A tyrosine at the end of a helix, with a second tyrosine right beside it, is the landmark of this site on a bacterial NAD(P)H-dependent oxidoreductase subunit E. Facing it is a helical minibinder of 93 residues. Every structure and effect on binding described here comes from calculation, not experiment.

Target sequence: MSTKQILEKFEPRRQNLLMILHALQDNHPQNYLTEEALGETAKHLKLTKSSVYGVAKYYTMFSLKPRGKFVIRVCVSAVCELMKGQEVIGHLENVLGIKSGETTPCGTFTLEIAECLGQCQEAPSMMINEKVFNHLDEQKIREVITEYRKW

Starting binder: GRRLTIDQALRRMQNFAQNILFPAFLRAGGNGDALLALLEFAEAILDGDDSAATRRRRFYQFADLFESFRPLARRGEREFRALFRLVRRLRRQ

This is the structural model for those sequences.
């Protein structure tokens, strides 16, 4: 769908800003918000582009840079789960052949660090897009990545 | 352990809202106004220039609002409960 077609689904109310940005990002094949999308959103809602840009930059669920088809976000807790999260990051870097913050050369996966995914009680956890995976170990990580490579 | 701060608790609650509450709200087909207000409230406290006393008072107002989203927290129920235990602990400090 085009940016215009997506925007037409939403009344031009500021309250729809986050839903609009989420829909635009999900529709983009590289899972990010382009300058064009931010500009068109601003026009639709009668907001400044800088205010829309600020929202998109502030919330970690949005990206202003191209990402892979599957965005892996690993939960790390600064207080009690950091060591487990670091082990999960290491396993993912090895399995994917990239560093955190990077996208695989084929464009399939992006690996990101997140402070909290709302699953601290089920740690170690990750999300791939919106799907949550808990109680991770090296074998489970390999199995999940192998399955996602089929898509 | 380390003494947990209001800012650390608020950041965790904001992340929970982004990662658990927002997707649940989209799936339910609801209006995003209330959730936007919650996220903006957290932003205003974290990035504002309030005094420590004002920030603490506004945090508890935020926590009350956050609690109203319990029906959307099903996929994060254990973390949601842990966040409220954290709020109670901070209140006693």
């Amino acid at each position: 769908m085009s940016t215009k077609q997506i925007l037409e689904k939403f009344e031009p109310r500021r309250q729809n800003l986050l839903m609009i940005l989420h829909a635009l990002q999900d529709n983009h094949p590289q899972n990010y918000l382009t300058e064009e999308a931010l500009g068109e959103t601003a026009k639709h809602l009668k907001l400044t582009k800088s205010s829309v840009y600020g929202v998109a930059k502030y919330y970690t669920m949005f990206s202003l840079k191209p990402r892979g088809k599957f965005v892996i976000r690993v939960c790390v807790s600064a207080v009690c789960e950091l060591m487990k999260g670091q082990e999960v990051i290491g396993h993912l870097e090895n399995v994917l052949g990239i560093k955190s913050g990077e996208t695989t050369p084929c464009g399939t996966f992006t690996l990101e660090i997140a402070e909290c995914l709302g699953q601290c009680q089920e740690a170690p956890s990750m999300m791939i897009n919106e799907k949550v995976f808990n109680h991770l170990d090296e074998q489970k990580i390999r199995e999940v990545i192998t399955e996602y490579r089929k898509w | 352990g380390r003494r947990l701060t209001i800012d650390q608790a608020l950041r965790r609650m904001q992340n929970f809202a982004q990662n658990i509450l927002f997707p649940a709200f989209l799936r339910a087909g609801g209006n995003g106004d209330a959730l936007l207000a919650l996220l903006e409230f957290a932003e205003a406290i974290l990035d504002g220039d309030d005094s420590a006393a004002t920030r603490r008072r506004r945090f508890y107002q935020f926590a009350d609002l956050f609690e109203s989203f319990r029906p959307l927290a099903r996929r994060g129920e254990r973390e949601f409960r842990a966040l409220f235990r954290l709020v109670r602990r901070l209140r006693r400090q």

In the starting model, the binder's helix 2 runs past those tyrosines, the target's Tyr58 and Tyr59. Helix 1 meets the target's Leu18, Thr60 and Met61, while helix 4 lies near its Gly118 and Gln121.

## Reversing a charge

What does E43R do in helix 2?

Result: The mutant is predicted to bind better and becomes the working design. Arg43 keeps the glutamate's contact with the target's Tyr58 but gives up a hydrogen bond to Tyr59. Arginine's flat, positive tip may suit an aromatic neighbor better than a carboxylate does.

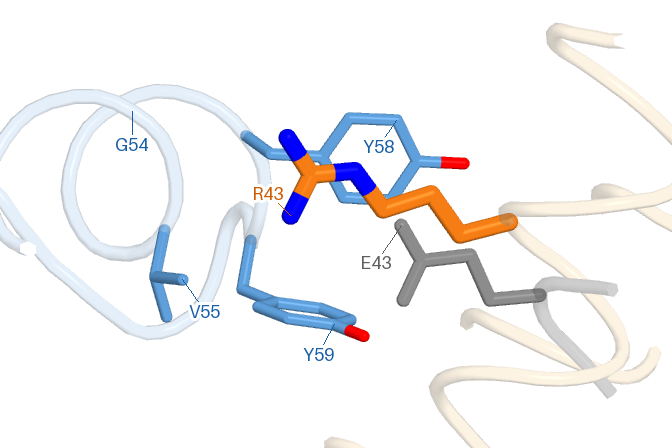
E43R near the target's Tyr58 and Tyr59, with the old side chain gray, the new one orange and target residues blue. Each close-up shows one of several predicted models, with close polar atoms joined by dashes; only those that persist from model to model count as bonds in the text.

## From amide to ring

How does N19Y fare in helix 1?

Result: Predicted affinity is higher, and the replacement stays. Asn19 hydrogen-bonds to the target's Arg73. Tyr19 instead rests against Arg73, Thr60 and Met61, hydrogen-bonding to the Thr60 side chain and the backbone of Thr60 and Met61. Its longer reach probably lets it combine packing with polar bonds along this target loop.

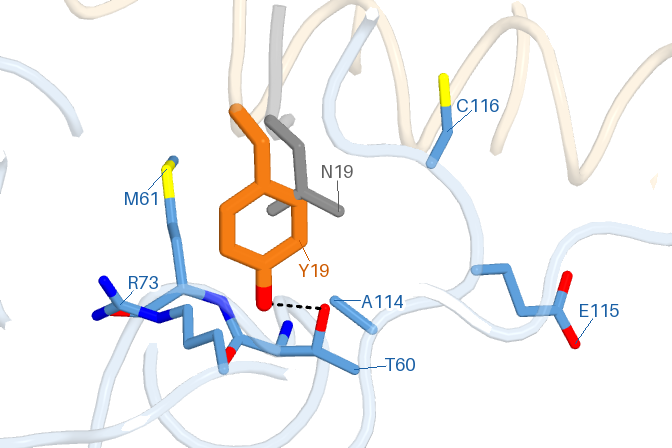
N19Y with the target's Thr60, Met61 and Arg73.

## An acid at position 46

What follows from L46E in helix 2?

Result: The calculation disfavors it, so Leu46 remains. Leucine only grazes the target's Tyr58, whereas glutamate hydrogen-bonds to it. However, the binder's Gln14 loses its packing against that ring, and the backbone of its Leu39 loses a hydrogen bond to the target's Tyr59. These losses may outweigh the new bond.

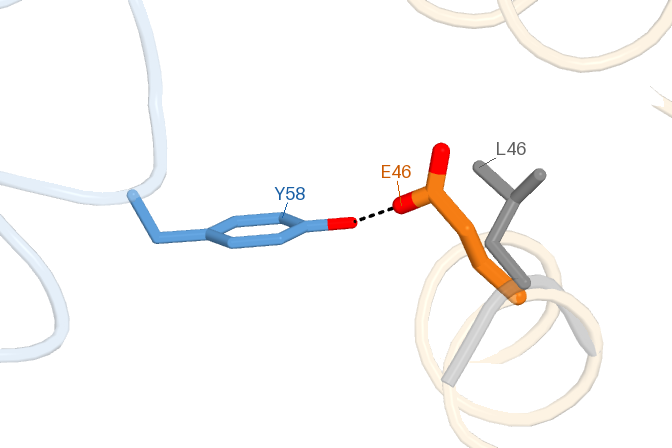
L46E beside the target's Tyr58, with the old binder laid onto the new pose.

## A methyl group in helix 2

Does A42G matter?

Result: The mutant is predicted to bind worse and is set aside. Ala42 has no lasting target contact, and Gly42 merely brushes the target's Tyr58, which loses its packing with the binder's Gln14. Glycine's flexibility may loosen the helix.

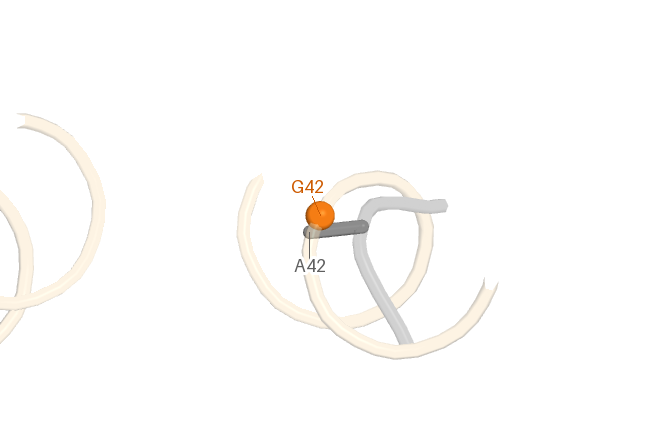
A42G, with no target residue close enough to draw.

## A loop glycine

What happens with G76L, in the loop before helix 4?

Result: Predicted affinity is much lower, and the working design keeps glycine. Neither residue steadily touches the target here. The binder's Ile20 gains contact with the target's Met127, but its Gln14 and Glu79 lose packing, and its Tyr19 loses the bond to the target's Met61 backbone. In this setting, leucine seems to shift how the binder sits.

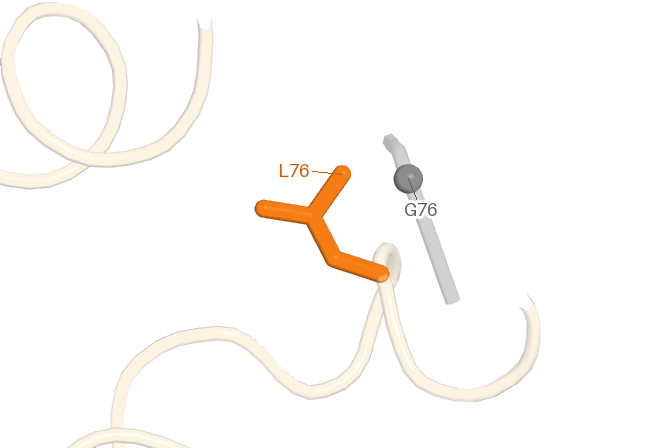
G76L, with the old binder laid onto the new pose and no target residue near enough to show.

## A larger ring at position 16

How is F16W received in helix 1?

Result: It is predicted to be damaging and is dropped. Phe16 skims the target's Gly118, and Trp16 makes only glancing contact with Gly118 and Cys116. These faint contacts do not explain the decline.

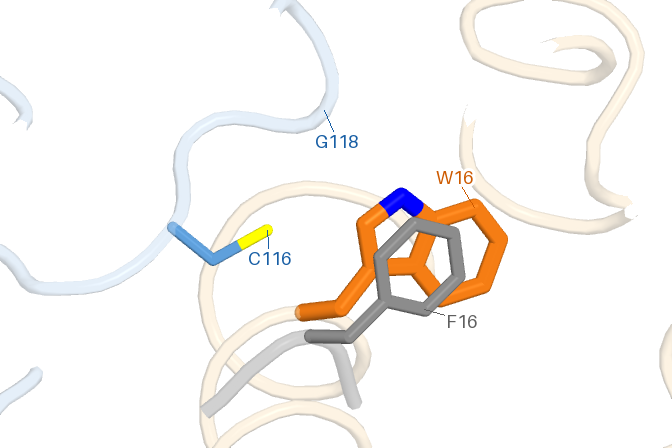
F16W near the target's Cys116 and Gly118.

## A pair in helix 2

What do L39V and R43E do together?

Result: The mutant is predicted to bind far worse and is discarded. It cannot be placed reliably on the target, so its contacts are unknown. In the working design, Leu39 lies against the target's Leu18 and Tyr59, and Arg43 against its Tyr58. Shortening the leucine and undoing the earlier charge reversal could both contribute.

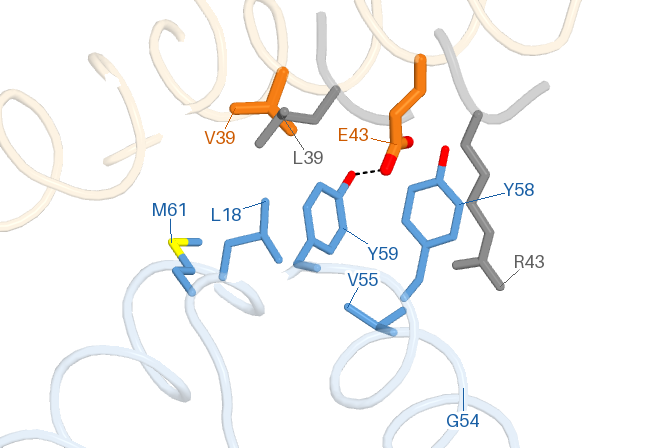
L39V and R43E with the target's Leu18, Tyr58 and Tyr59.

## Proline at position 16

What is the effect of F16P?

Result: The calculation strongly disfavors it, and Phe16 stays. No dependable bound arrangement emerges. Since phenylalanine has little target contact to lose, a likelier cause is distortion of helix 1, where proline cannot donate the usual backbone hydrogen bond.

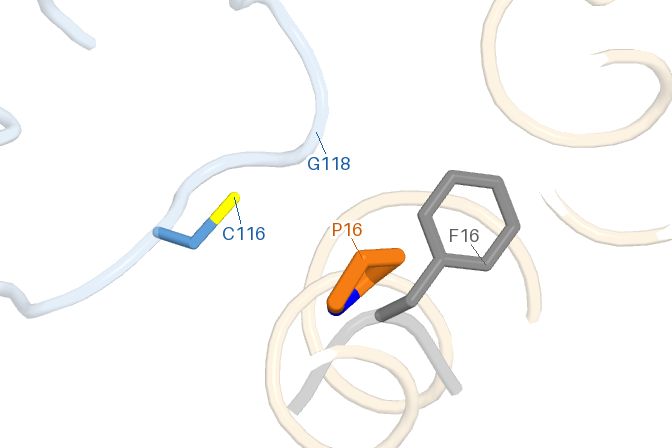
F16P with the target's Cys116 and Gly118.

## An aromatic in helix 4

How does E79F compare with the working design?

Result: Predicted affinity is far lower, so Glu79 is retained. Both side chains sit against the target's Gly118, leaving the drop unexplained by contacts. A large hydrophobic ring may be poorly accommodated here.

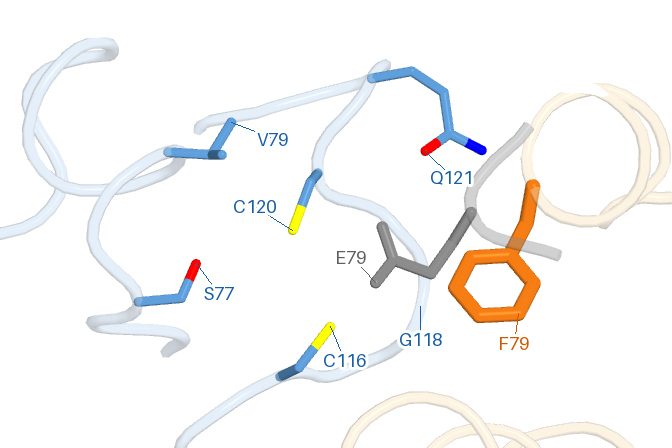
E79F near the target's Cys116, Gly118 and Gln121.

## A hydroxyl at position 22

What does F22Y change in helix 1?

Result: It is predicted to be very damaging and is not kept. Phe22 nestles among the target's Leu18, Met19, His22 and Met61. Tyrosine trades the packing against Met19 for a hydrogen bond to its backbone, which may not repay the cost of burying a hydroxyl in a largely hydrophobic pocket.

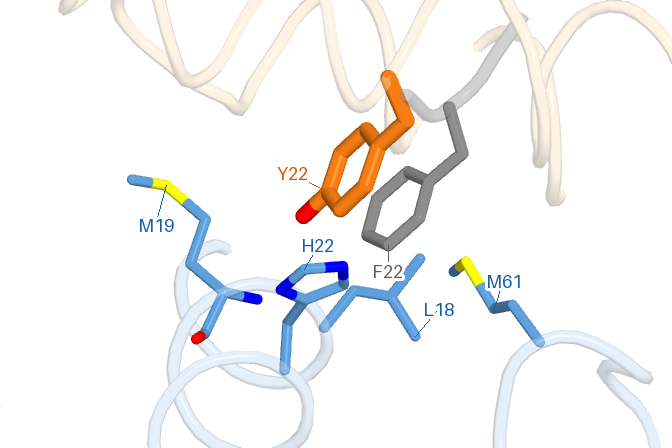
F22Y among the target's Leu18, Met19, His22 and Met61.

## One larger, one smaller

What about F22W combined with L36V in helix 2?

Result: The pair is predicted to be advantageous, and both join the working design. Trp22 keeps phenylalanine's partners and adds a hydrogen bond to the target's His22. Val36 still meets the target's Leu18 but no longer reaches Gln15. Elsewhere, the binder's Leu26 loses contact with the target's Met19 and His22, and binder Asp33 loses its salt bridge to target Arg13. Tryptophan's ability to bond while preserving packing is a plausible explanation, but neither replacement is tested alone.

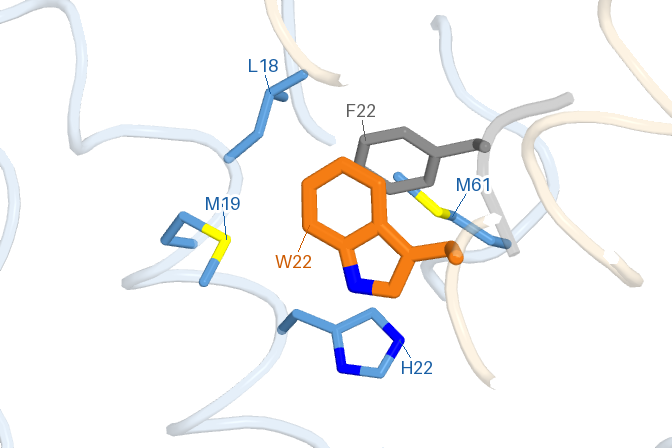
F22W among the target's Leu18, Met19, His22 and Met61.

## From acid to amide

Does E79Q make a difference in helix 4?

Result: It is predicted to be tolerated, with essentially no change, and Glu79 stays. Glutamate now only brushes the target's Leu117, Val132 and Asn134. Glutamine settles against Leu117 and hydrogen-bonds to Asn134, while the binder's Arg12 gains contact with the target's Gly118. The extra contacts bring no clear computed benefit.

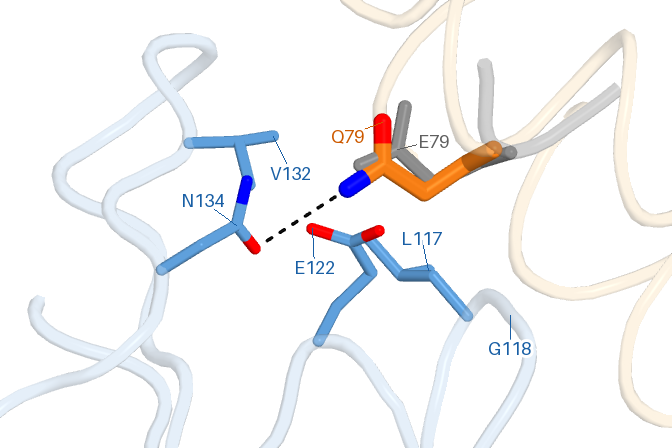
E79Q with the target's Leu117, Val132 and Asn134.

## Valines in two helices

How do R43V and A82V fare together?

Result: The mutant is predicted to bind much worse, and neither replacement is kept. Val43 touches the target's Tyr59 as well as Tyr58, but Val82 loses alanine's packing and backbone hydrogen bond with the target's Gln119. The binder's Gln14 packing and Leu39 backbone bond at the tyrosines also disappear. Valine's branched side chain is often awkward in helices, so either replacement could be responsible.

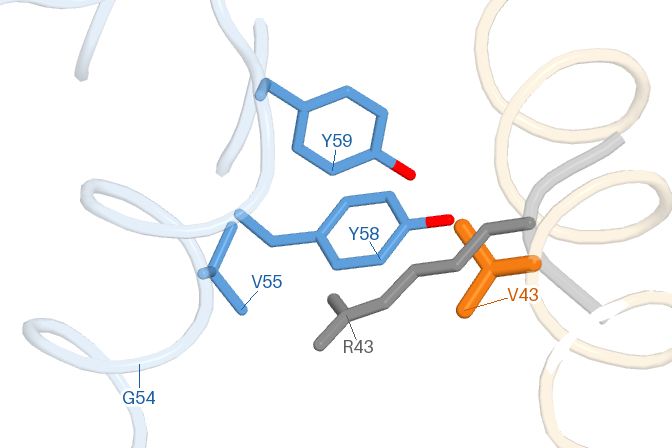
R43V beside the target's Tyr58 and Tyr59.

## Three leucines and an aspartate

What comes of combining D47L, R75D, G76L and F84L?

Result: The calculation favors the set, and all four are carried forward. In helix 2, Leu47 leans on the target's Tyr58, which aspartate hardly reaches. In the loop, Leu76 meets the target's Val132, while Asp75 gives up arginine's salt bridge to the target's Glu130. Position 84 in helix 4 has no steady target contact either way.

The binder's Leu26 regains its contacts, and its Glu40 hydrogen-bonds to the target's Tyr59. Meanwhile, binder Tyr19 loses its bond to the target's Thr60 backbone, and binder Ala82 its bond to target Gln119. Added hydrophobic packing may explain the gain, though no single replacement can be credited. G76L alone is strongly disfavored in an earlier design, so its effect may depend on its surroundings.

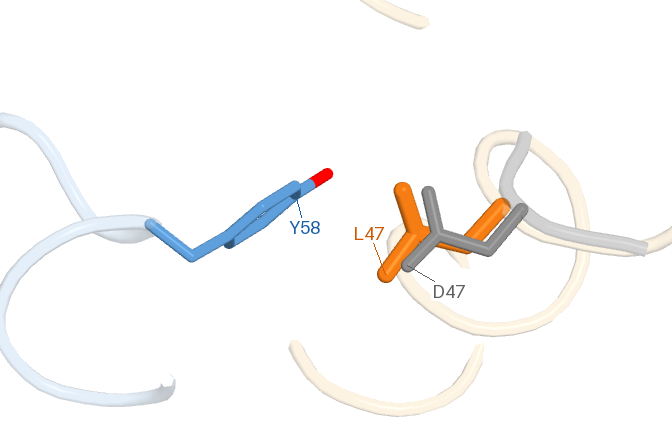
D47L beside the target's Tyr58.

## A ring at position 47

What does L47F do in helix 2?

Result: Predicted affinity is about the same, and Leu47 remains. Both residues rest against the target's Tyr58, suggesting that either hydrophobic surface serves.

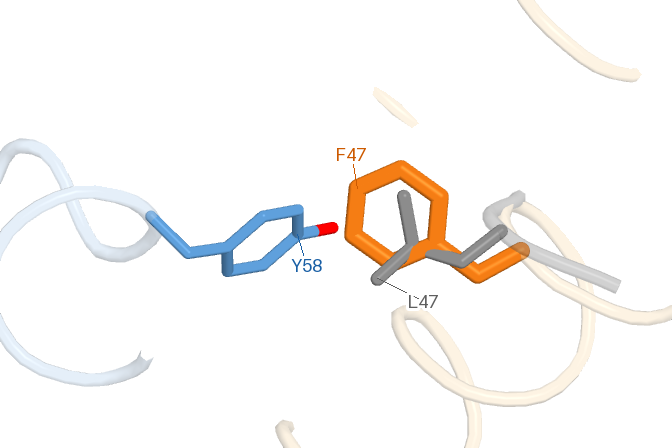
L47F beside the target's Tyr58.

## What the target wants

The best design overall carries N19Y, F22W, L36V, E43R, D47L, R75D, G76L and F84L. It is predicted to bind far better than the start, with a confidently modelled interface.

Final binder: GRRLTIDQALRRMQNFAQYILWPAFLRAGGNGDALVALLEFARAILLGDDSAATRRRRFYQFADLFESFRPLARDLEREFRALLRLVRRLRRQ

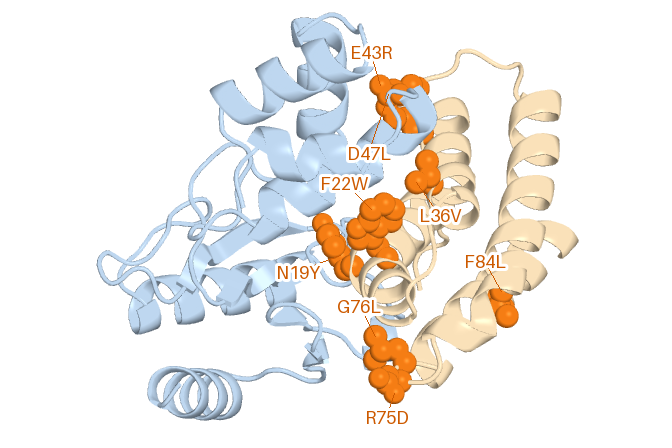
The final complex, with the target pale blue, the binder pale orange and side chains that differ from the start as orange spheres.

In helix 1, the predictions favor aromatics that both pack and hydrogen-bond: Tyr19 at the target's Thr60 and Met61, and Trp22, tested together with Val36, in the pocket around the target's His22. The binder's Gln18 bonds to the target's Thr60 and Met61 backbone, while its Arg12 and Arg27 form salt bridges with target Glu115 and Glu130, though none of these three is varied.

Around the target's Tyr58 and Tyr59, the favored arrangement combines the binder's Leu39, arginine at 43 and leucine or phenylalanine at 47, with hydrogen bonds from its Gln14 and Glu40.

The predictions argue against tyrosine at binder position 22, glutamate at 46, phenylalanine at 79, and the paired replacements that remove Arg43. They also favor leaving the binder's Phe16 and Ala42 alone, despite their scant target contact. Above all, they caution against gaining a hydrogen bond at the expense of the same residue's packing, or of the packing around the target's tyrosines.